The target was very short patch repair endonuclease from Gammaproteobacteria.

Target sequence: MTDVHNTATRSRNMAAIKGKDSKPEMIVRRSLHKAGFRYRLHAAELPGKPDLVFPKYKAVIFIQGCFWHQHQCSMFHWPKSRTEWWVKKISANRSYDEAVQDKLRELGWRVLLVWECALKGKARYSSEQWLDLVTLWLREGNSFNELPPS

Starting minibinder sequence: MKDEKLKKLFSKLMEVSDKYNELQEKIFYRVIESGDEDDIPEEDFKELIKASDKFDKVLEEYKKEKKKRREEQ

A model of the two together, with the target as the first chain:
Amino acid sequence: MTDVHNTATRSRNMAAIKGKDSKPEMIVRRSLHKAGFRYRLHAAELPGKPDLVFPKYKAVIFIQGCFWHQHQCSMFHWPKSRTEWWVKKISANRSYDEAVQDKLRELGWRVLLVWECALKGKARYSSEQWLDLVTLWLREGNSFNELPPS
Amino acid sequence: MKDEKLKKLFSKLMEVSDKYNELQEKIFYRVIESGDEDDIPEEDFKELIKASDKFDKVLEEYKKEKKKRREEQ
Repeated sequence: MTDVHNTATRSRNMAAIKGKDSKPEMIVRRSLHKAGFRYRLHAAELPGKPDLVFPKYKAVIFIQGCFWHQHQCSMFHWPKSRTEWWVKKISANRSYDEAVQDKLRELGWRVLLVWECALKGKARYSSEQWLDLVTLWLREGNSFNELPPS
Repeated sequence: MKDEKLKKLFSKLMEVSDKYNELQEKIFYRVIESGDEDDIPEEDFKELIKASDKFDKVLEEYKKEKKKRREEQ
């Protein structure tokens, strides 16, 4: 007898992730476009291929997954198997992130990290909150920031 | 000469990271489908390890060259 409970749980989880939530990147792009910001998508010529590029503001936005980039938030958990391997690899991911951020800033770009948890989950910003924070940073922000703030 | 070496290393780093990122995204999607973040198929994990090792080597070379250039100022 197949375990219907496990199958139904997995199906419901997938539907909840894919069906109810728009992709965070699409929400970000649509909101900024409606607010009148012009941007380029996935500029392959820039270090790290930022998700959004704003030439007018000399700024880039990365939408970061909290697991792979070790964001210190409730969405991050160390895997219970192969833990030592994961610690090493996620640390290397952070080192690469820093190298990319440093290179972009050397080229004169301002960098904003928008963490997955700012856009999804219980601690997420509303669309209005998110848009206000990002537009303020685009116009007046420093060379590096992140949402949520550290 | 040293500027050119650092530029070539960074370009190589970006290249190997593309393959590594593809595998990370593929594996993350499978974990979401299974409902278990630690349930990674062994074959996919072996492929991830290979890409990760290549990425690690280039990253360490880049970090060494960047540190050496800073110290030579």

All structures were modeled, and every effect on binding is a prediction, not a measurement.

## Tyr29 to Asp

Binder Tyr29, which lay against target Met14, was mutated to Asp. This produced essentially unaltered predicted binding, and the starting design remained the parent. Asp29 made no lasting contact, suggesting that the ring's contact had been dispensable.

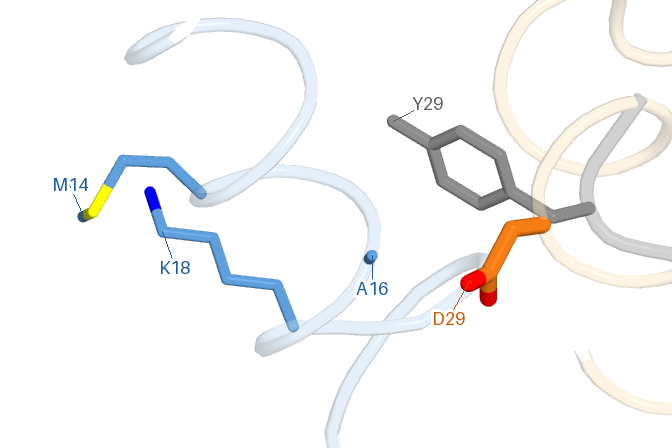
Tyr29 to Asp near target Met14, Ala16 and Lys18, with the old side chain gray, the new one orange and target residues blue. The close-ups each come from a single predicted structure, whose polar contacts are dashed; the text goes by what most predictions agree on, which may be fewer bonds.

## Asp38 to Glu

Asp38, in the binder's loop, grazed target Ser81 and was lengthened to Glu. The variant was expected to bind about as tightly as the parent and was not kept. Glu38 preserved the charge but found no steady partner.

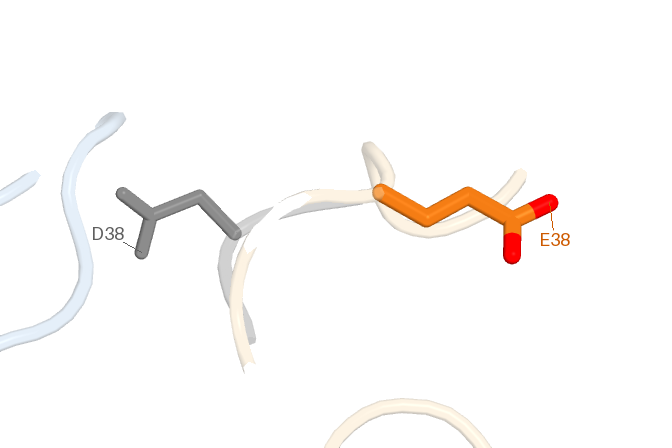
Asp38 to Glu, with the old binder superimposed on the new pose and no target residue close enough to draw.

## Ser17 to Ala, Asp38 to Glu

Ser17 to Ala, where the binder's first helix met target Tyr96, was combined with Asp38 to Glu near target Ser81. Relative to the parent, the pair was predicted to favor complex formation, and this variant became the parent. Ala17 still met Tyr96, while Glu38 had no steady contact. Since Glu38 alone had been neutral, Ala17 probably supplied the gain: alanine favors helices and sets a nonpolar methyl against the aromatic ring.

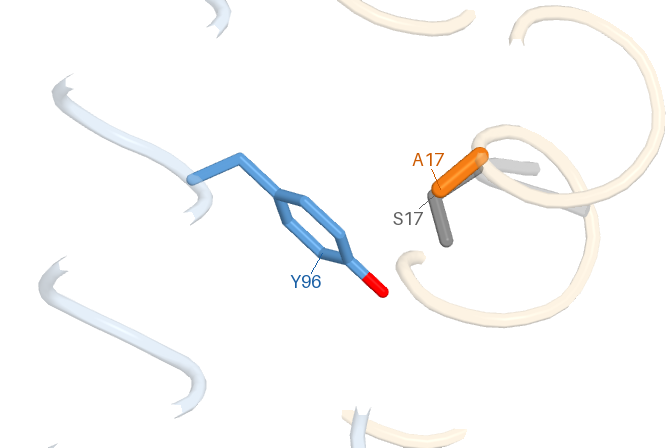
Ser17 to Ala beside target Tyr96.

## Phe10 to Val, Glu33 to Asp

Binder Phe10, which rested on target Pro47 and Lys103, became Val, and Glu33, which had no stable contact, became Asp. Against the target, the variant was predicted to perform worse than the parent. It could not be placed reliably, but the small, branched valine may have failed to fill the ring's space.

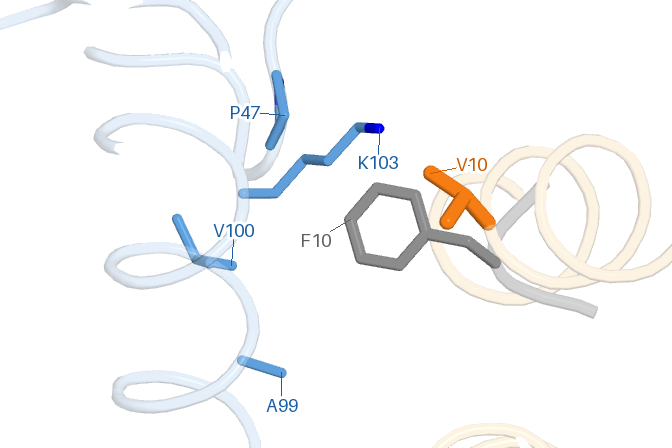
Phe10 to Val among target Pro47, Ala99, Val100 and Lys103.

## Asp18 to Glu, Glu42 to Asp, Phe45 to Glu

Binder Asp18 and Glu42, salt-bridged to target Lys49 and Arg82 respectively, became Glu and Asp. Phe45, lying against target Arg82 and Trp85, became Glu. Computed binding strength was far lower than for the parent, and no dependable pose emerged. Replacing aromatic packing with a charge, or altering the reach of either acid, could have been responsible.

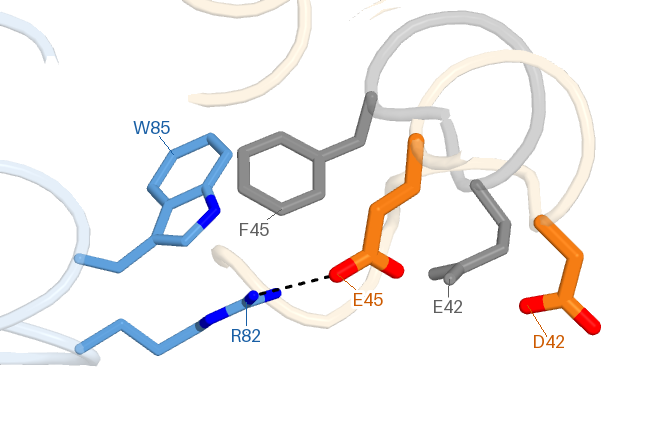
Phe45 to Glu and Glu42 to Asp beside target Arg82 and Trp85.

## Val31 to Met

Binder Val31, which had no persistent target contact, was mutated to Met. With this mutation, predicted binding was maintained, and the parent stood. Met31 reached target Phe67, but binder Ile32 lost its contact with that ring, so one hydrophobic contact apparently replaced another.

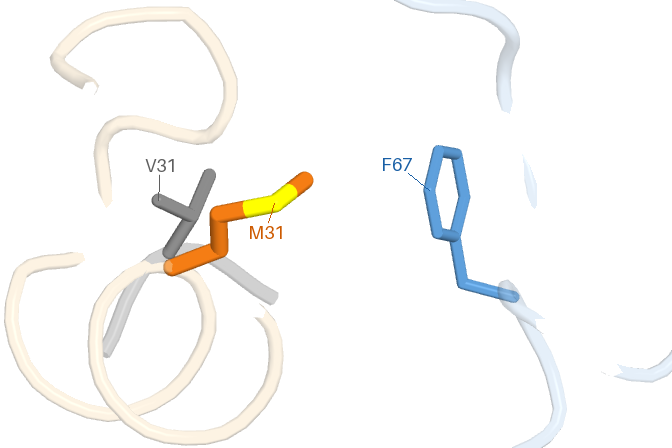
Val31 to Met near target Phe67, with the old binder superimposed on the new pose.

## Tyr20 to Phe

Binder Tyr20, hydrogen-bonded to target Asn93, was mutated to Phe. Removing the hydroxyl produced little change in modeled binding, and the parent was retained. Phe20 lay against target Trp85 and Lys89, and binder Ser52 also met Trp85. This packing may have offset the lost hydrogen bond.

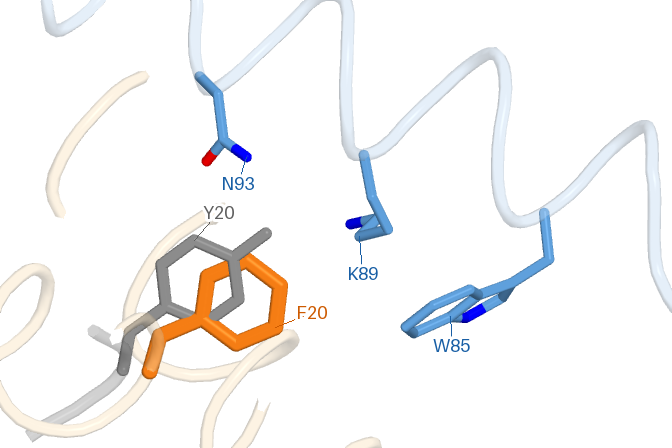
Tyr20 to Phe near target Trp85, Lys89 and Asn93.

## Phe10 to Tyr, Glu37 to Leu, Phe55 to Tyr

Binder Phe10, on target Pro47 and Lys103, and Phe55, on target Ala92 and Tyr96, both became Tyr. Loop residue Glu37, against target Lys80, became Leu. The variant was expected to bind far more weakly than the parent. Its placement was uncertain; burying hydroxyls in nonpolar contacts may have been costly, as may removing an acid beside a lysine.

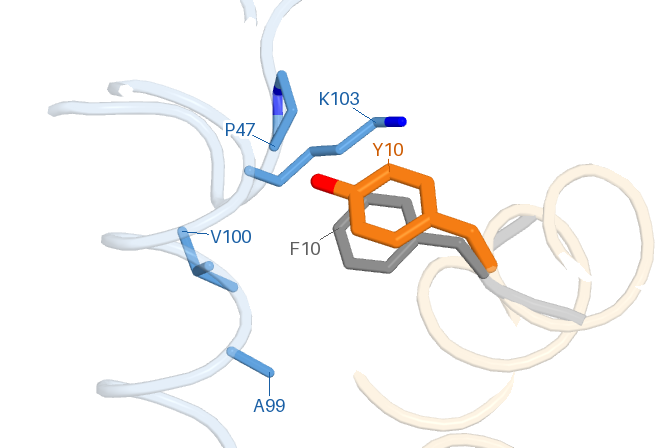
Phe10 to Tyr among target Pro47, Ala99, Val100 and Lys103, with the variant superimposed on the parent's pose.

## Phe10 to Leu, Lys66 to Tyr

Binder Phe10, on target Pro47 and Lys103, became Leu, while Lys66, salt-bridged to target Glu106, became Tyr. In the models, the pair disfavored complex formation relative to the parent. Leu10 kept only Lys103, Tyr66 merely brushed target Asp102, and binder Ile32 lost target Phe67. Both reduced packing and the missing salt bridge plausibly contributed.

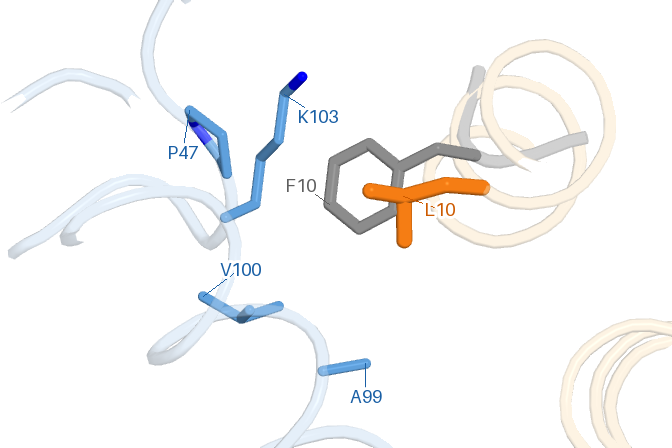
Phe10 to Leu among target Pro47, Ala99, Val100 and Lys103.

## Glu33 to Leu

Binder Glu33, without a steady target partner, was mutated to Leu. The variant was predicted to perform on par with the parent and was not adopted. Leu33 also made no lasting contact, consistent with a position outside the interface.

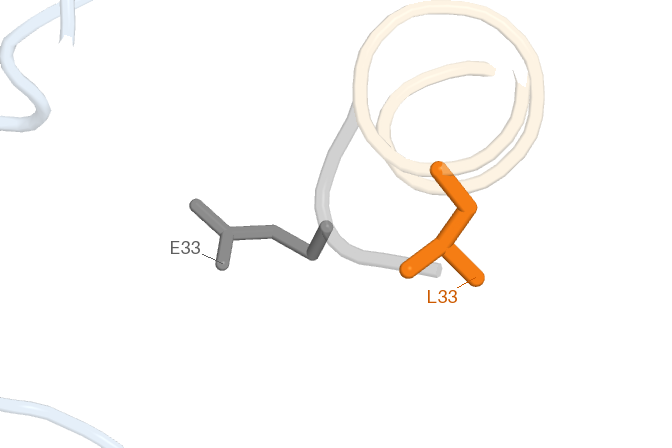
Glu33 to Leu, with the old binder superimposed on the new pose and no target residue near enough to draw.

## Phe10 to Asp, Glu33 to Ser, Phe55 to Ala

Binder Phe10, on target Pro47 and Lys103, became Asp; the unengaged Glu33 became Ser; and Phe55, on target Ala92 and Tyr96, became Ala. Predicted binding strength fell far below the parent's. No reliable complex was obtained, but removing both rings probably stripped away important hydrophobic packing.

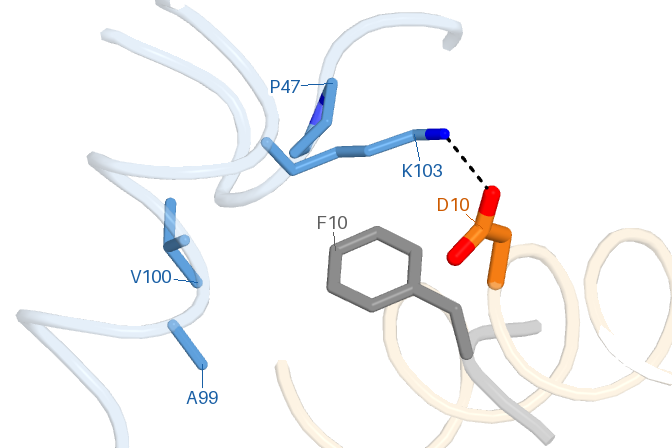
Phe10 to Asp among target Pro47, Ala99, Val100 and Lys103.

## Asp56 to Leu

Asp56, in the binder's second helix, formed a salt bridge with target Lys89 and was mutated to Leu. With this mutation, computed binding was maintained, leaving the parent in place. Leu56 settled against target Lys88 and Ala92, apparently trading a charge pair for comparably useful nonpolar contact.

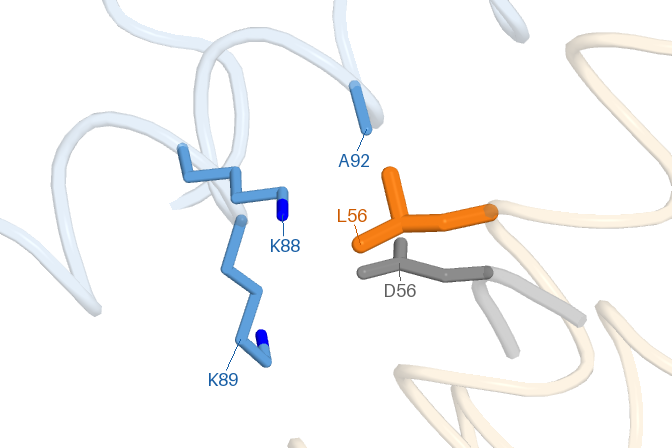
Asp56 to Leu near target Lys88, Lys89 and Ala92.

## Tyr29 to Glu, Leu59 to Tyr

Binder Tyr29, which had no steady contact in this parent, became Glu, and Leu59, against target Ala92, became Tyr. The pair produced weaker predicted binding than the parent's, with no trustworthy pose. Because an acid at position 29 had been tolerated earlier, crowding by Tyr59 seemed the likelier cause, although it was not tested alone.

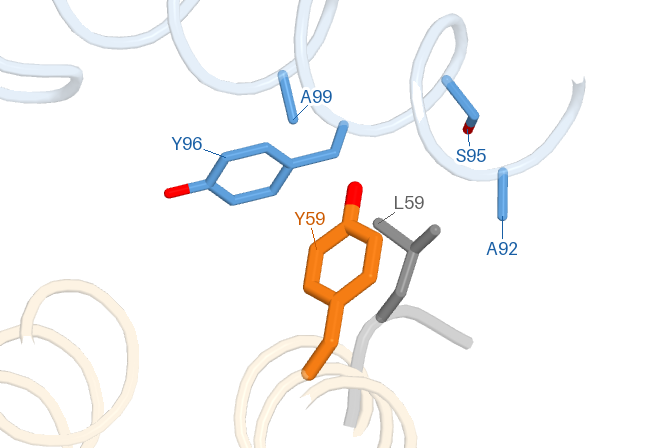
Leu59 to Tyr near target Ala92, Ser95, Tyr96 and Ala99.

## Phe10 to Met, Ser52 to Glu, Asp56 to Tyr

Binder Phe10, on target Pro47 and Lys103, became Met. Ser52 and Asp56, which held target Lys89 by a hydrogen bond and a salt bridge, became Glu and Tyr respectively. The variant was expected to bind much more weakly than the parent. Its contacts could not be assigned; loss of the Phe10 ring and added bulk around Lys89 were both possible causes.

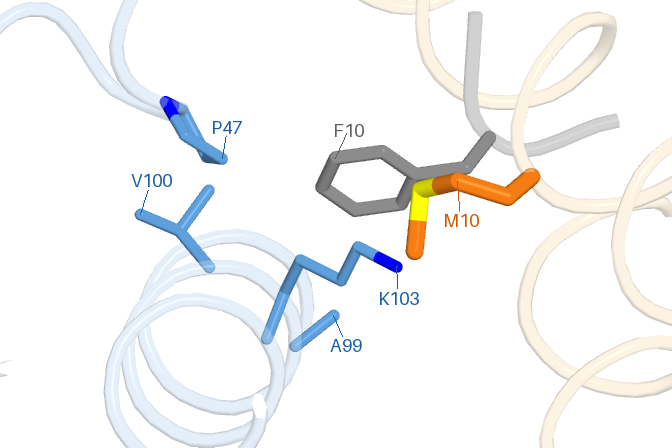
Phe10 to Met among target Pro47, Ala99, Val100 and Lys103.

## Tyr20 to Asp

Binder Tyr20, the hydrogen-bond partner of target Asn93, was mutated to Asp. Relative to the parent, this was predicted to favor complex formation strongly, and the variant became the new parent. Asp20 formed a salt bridge with target Lys89, which no longer paired with binder Asp56. Binder Gln24 gained contact with Lys89, and binder Ile27 with target Trp68. Since Phe here had been neutral, the benefit probably came from the charge, perhaps with a shorter side chain letting the helix sit closer.

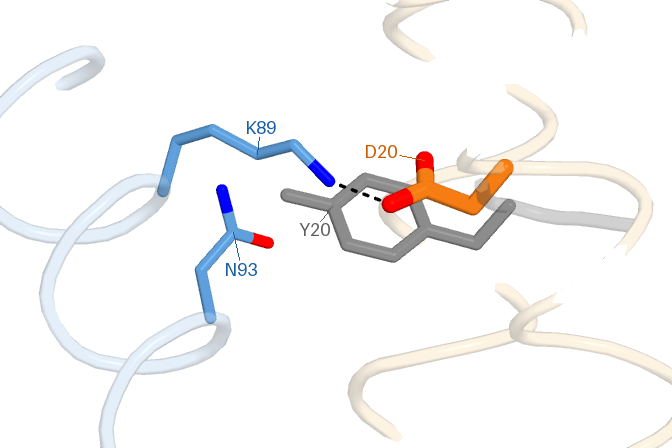
Tyr20 to Asp near target Lys89 and Asn93.

## Phe28 to Gln, Leu48 to Phe, Ile49 to Ala

Binder Phe28, against target Trp68, became Gln, while Leu48 and Ile49, both on target Trp85, became Phe and Ala. The variant was predicted to perform better than the parent, and all three mutations were kept. Gln28 hydrogen-bonded to Trp68, Phe48 spanned target Trp68, Trp85 and Lys89, and Ala49 still touched Trp85. Binder Glu38, Glu42 and Lys63 gained contacts with target Ser81, Arg82 and Ser95 respectively, while binder Phe45 lost target Trp86. A larger ring beside a smaller neighbor may have fitted the tryptophans better, but no mutation was tested separately.

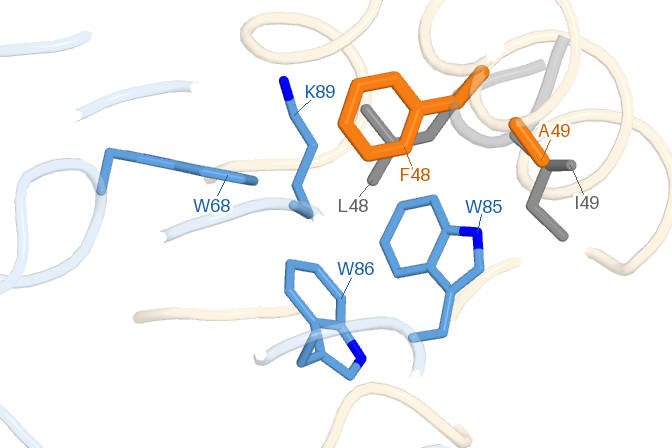
Leu48 to Phe and Ile49 to Ala near target Trp68, Trp85, Trp86 and Lys89.

## Final design

The best design carried Ser17 to Ala, Tyr20 to Asp, Phe28 to Gln, Asp38 to Glu, Leu48 to Phe and Ile49 to Ala. It was predicted to bind far better than the starting design, and its interface was modeled with confidence.

Final sequence: MKDEKLKKLFSKLMEVADKDNELQEKIQYRVIESGDEEDIPEEDFKEFAKASDKFDKVLEEYKKEKKKRREEQ

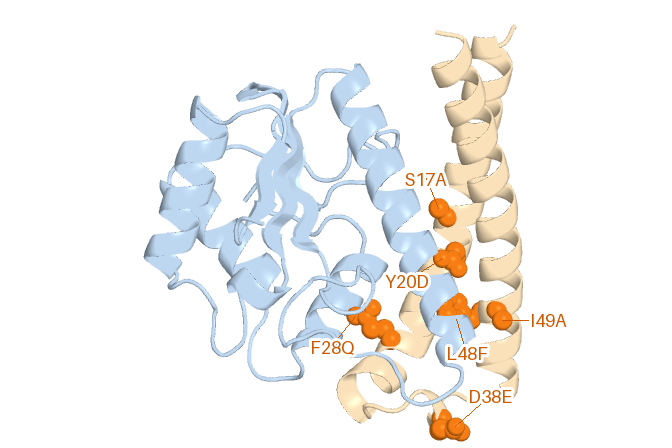
The final complex, with the target pale blue, the binder pale orange and the mutated side chains as orange spheres.

## What the predictions favored

The predictions favored nonpolar packing along the target helix running through Ala92, Tyr96 and Lys103, supplied by binder Phe10, Leu13, Phe55, Leu59 and a small Ala17. At target Trp68 and Trp85, they favored binder Gln28, Phe48 and Ala49 as a set, alongside Phe45. The clearest single gain came from a short acid at binder position 20, facing target Lys89. Binder Asp18, Glu42 and Lys66 added charge pairs with target Lys49, Arg82 and Glu106.

Binder positions 29, 31, 33, 38 and 56 tolerated the single mutations tried, without benefit. The predictions argued against replacing Phe10, putting a charge at 45, changing Phe55 or enlarging Leu59. Every such variant fared worse, although each also carried other mutations.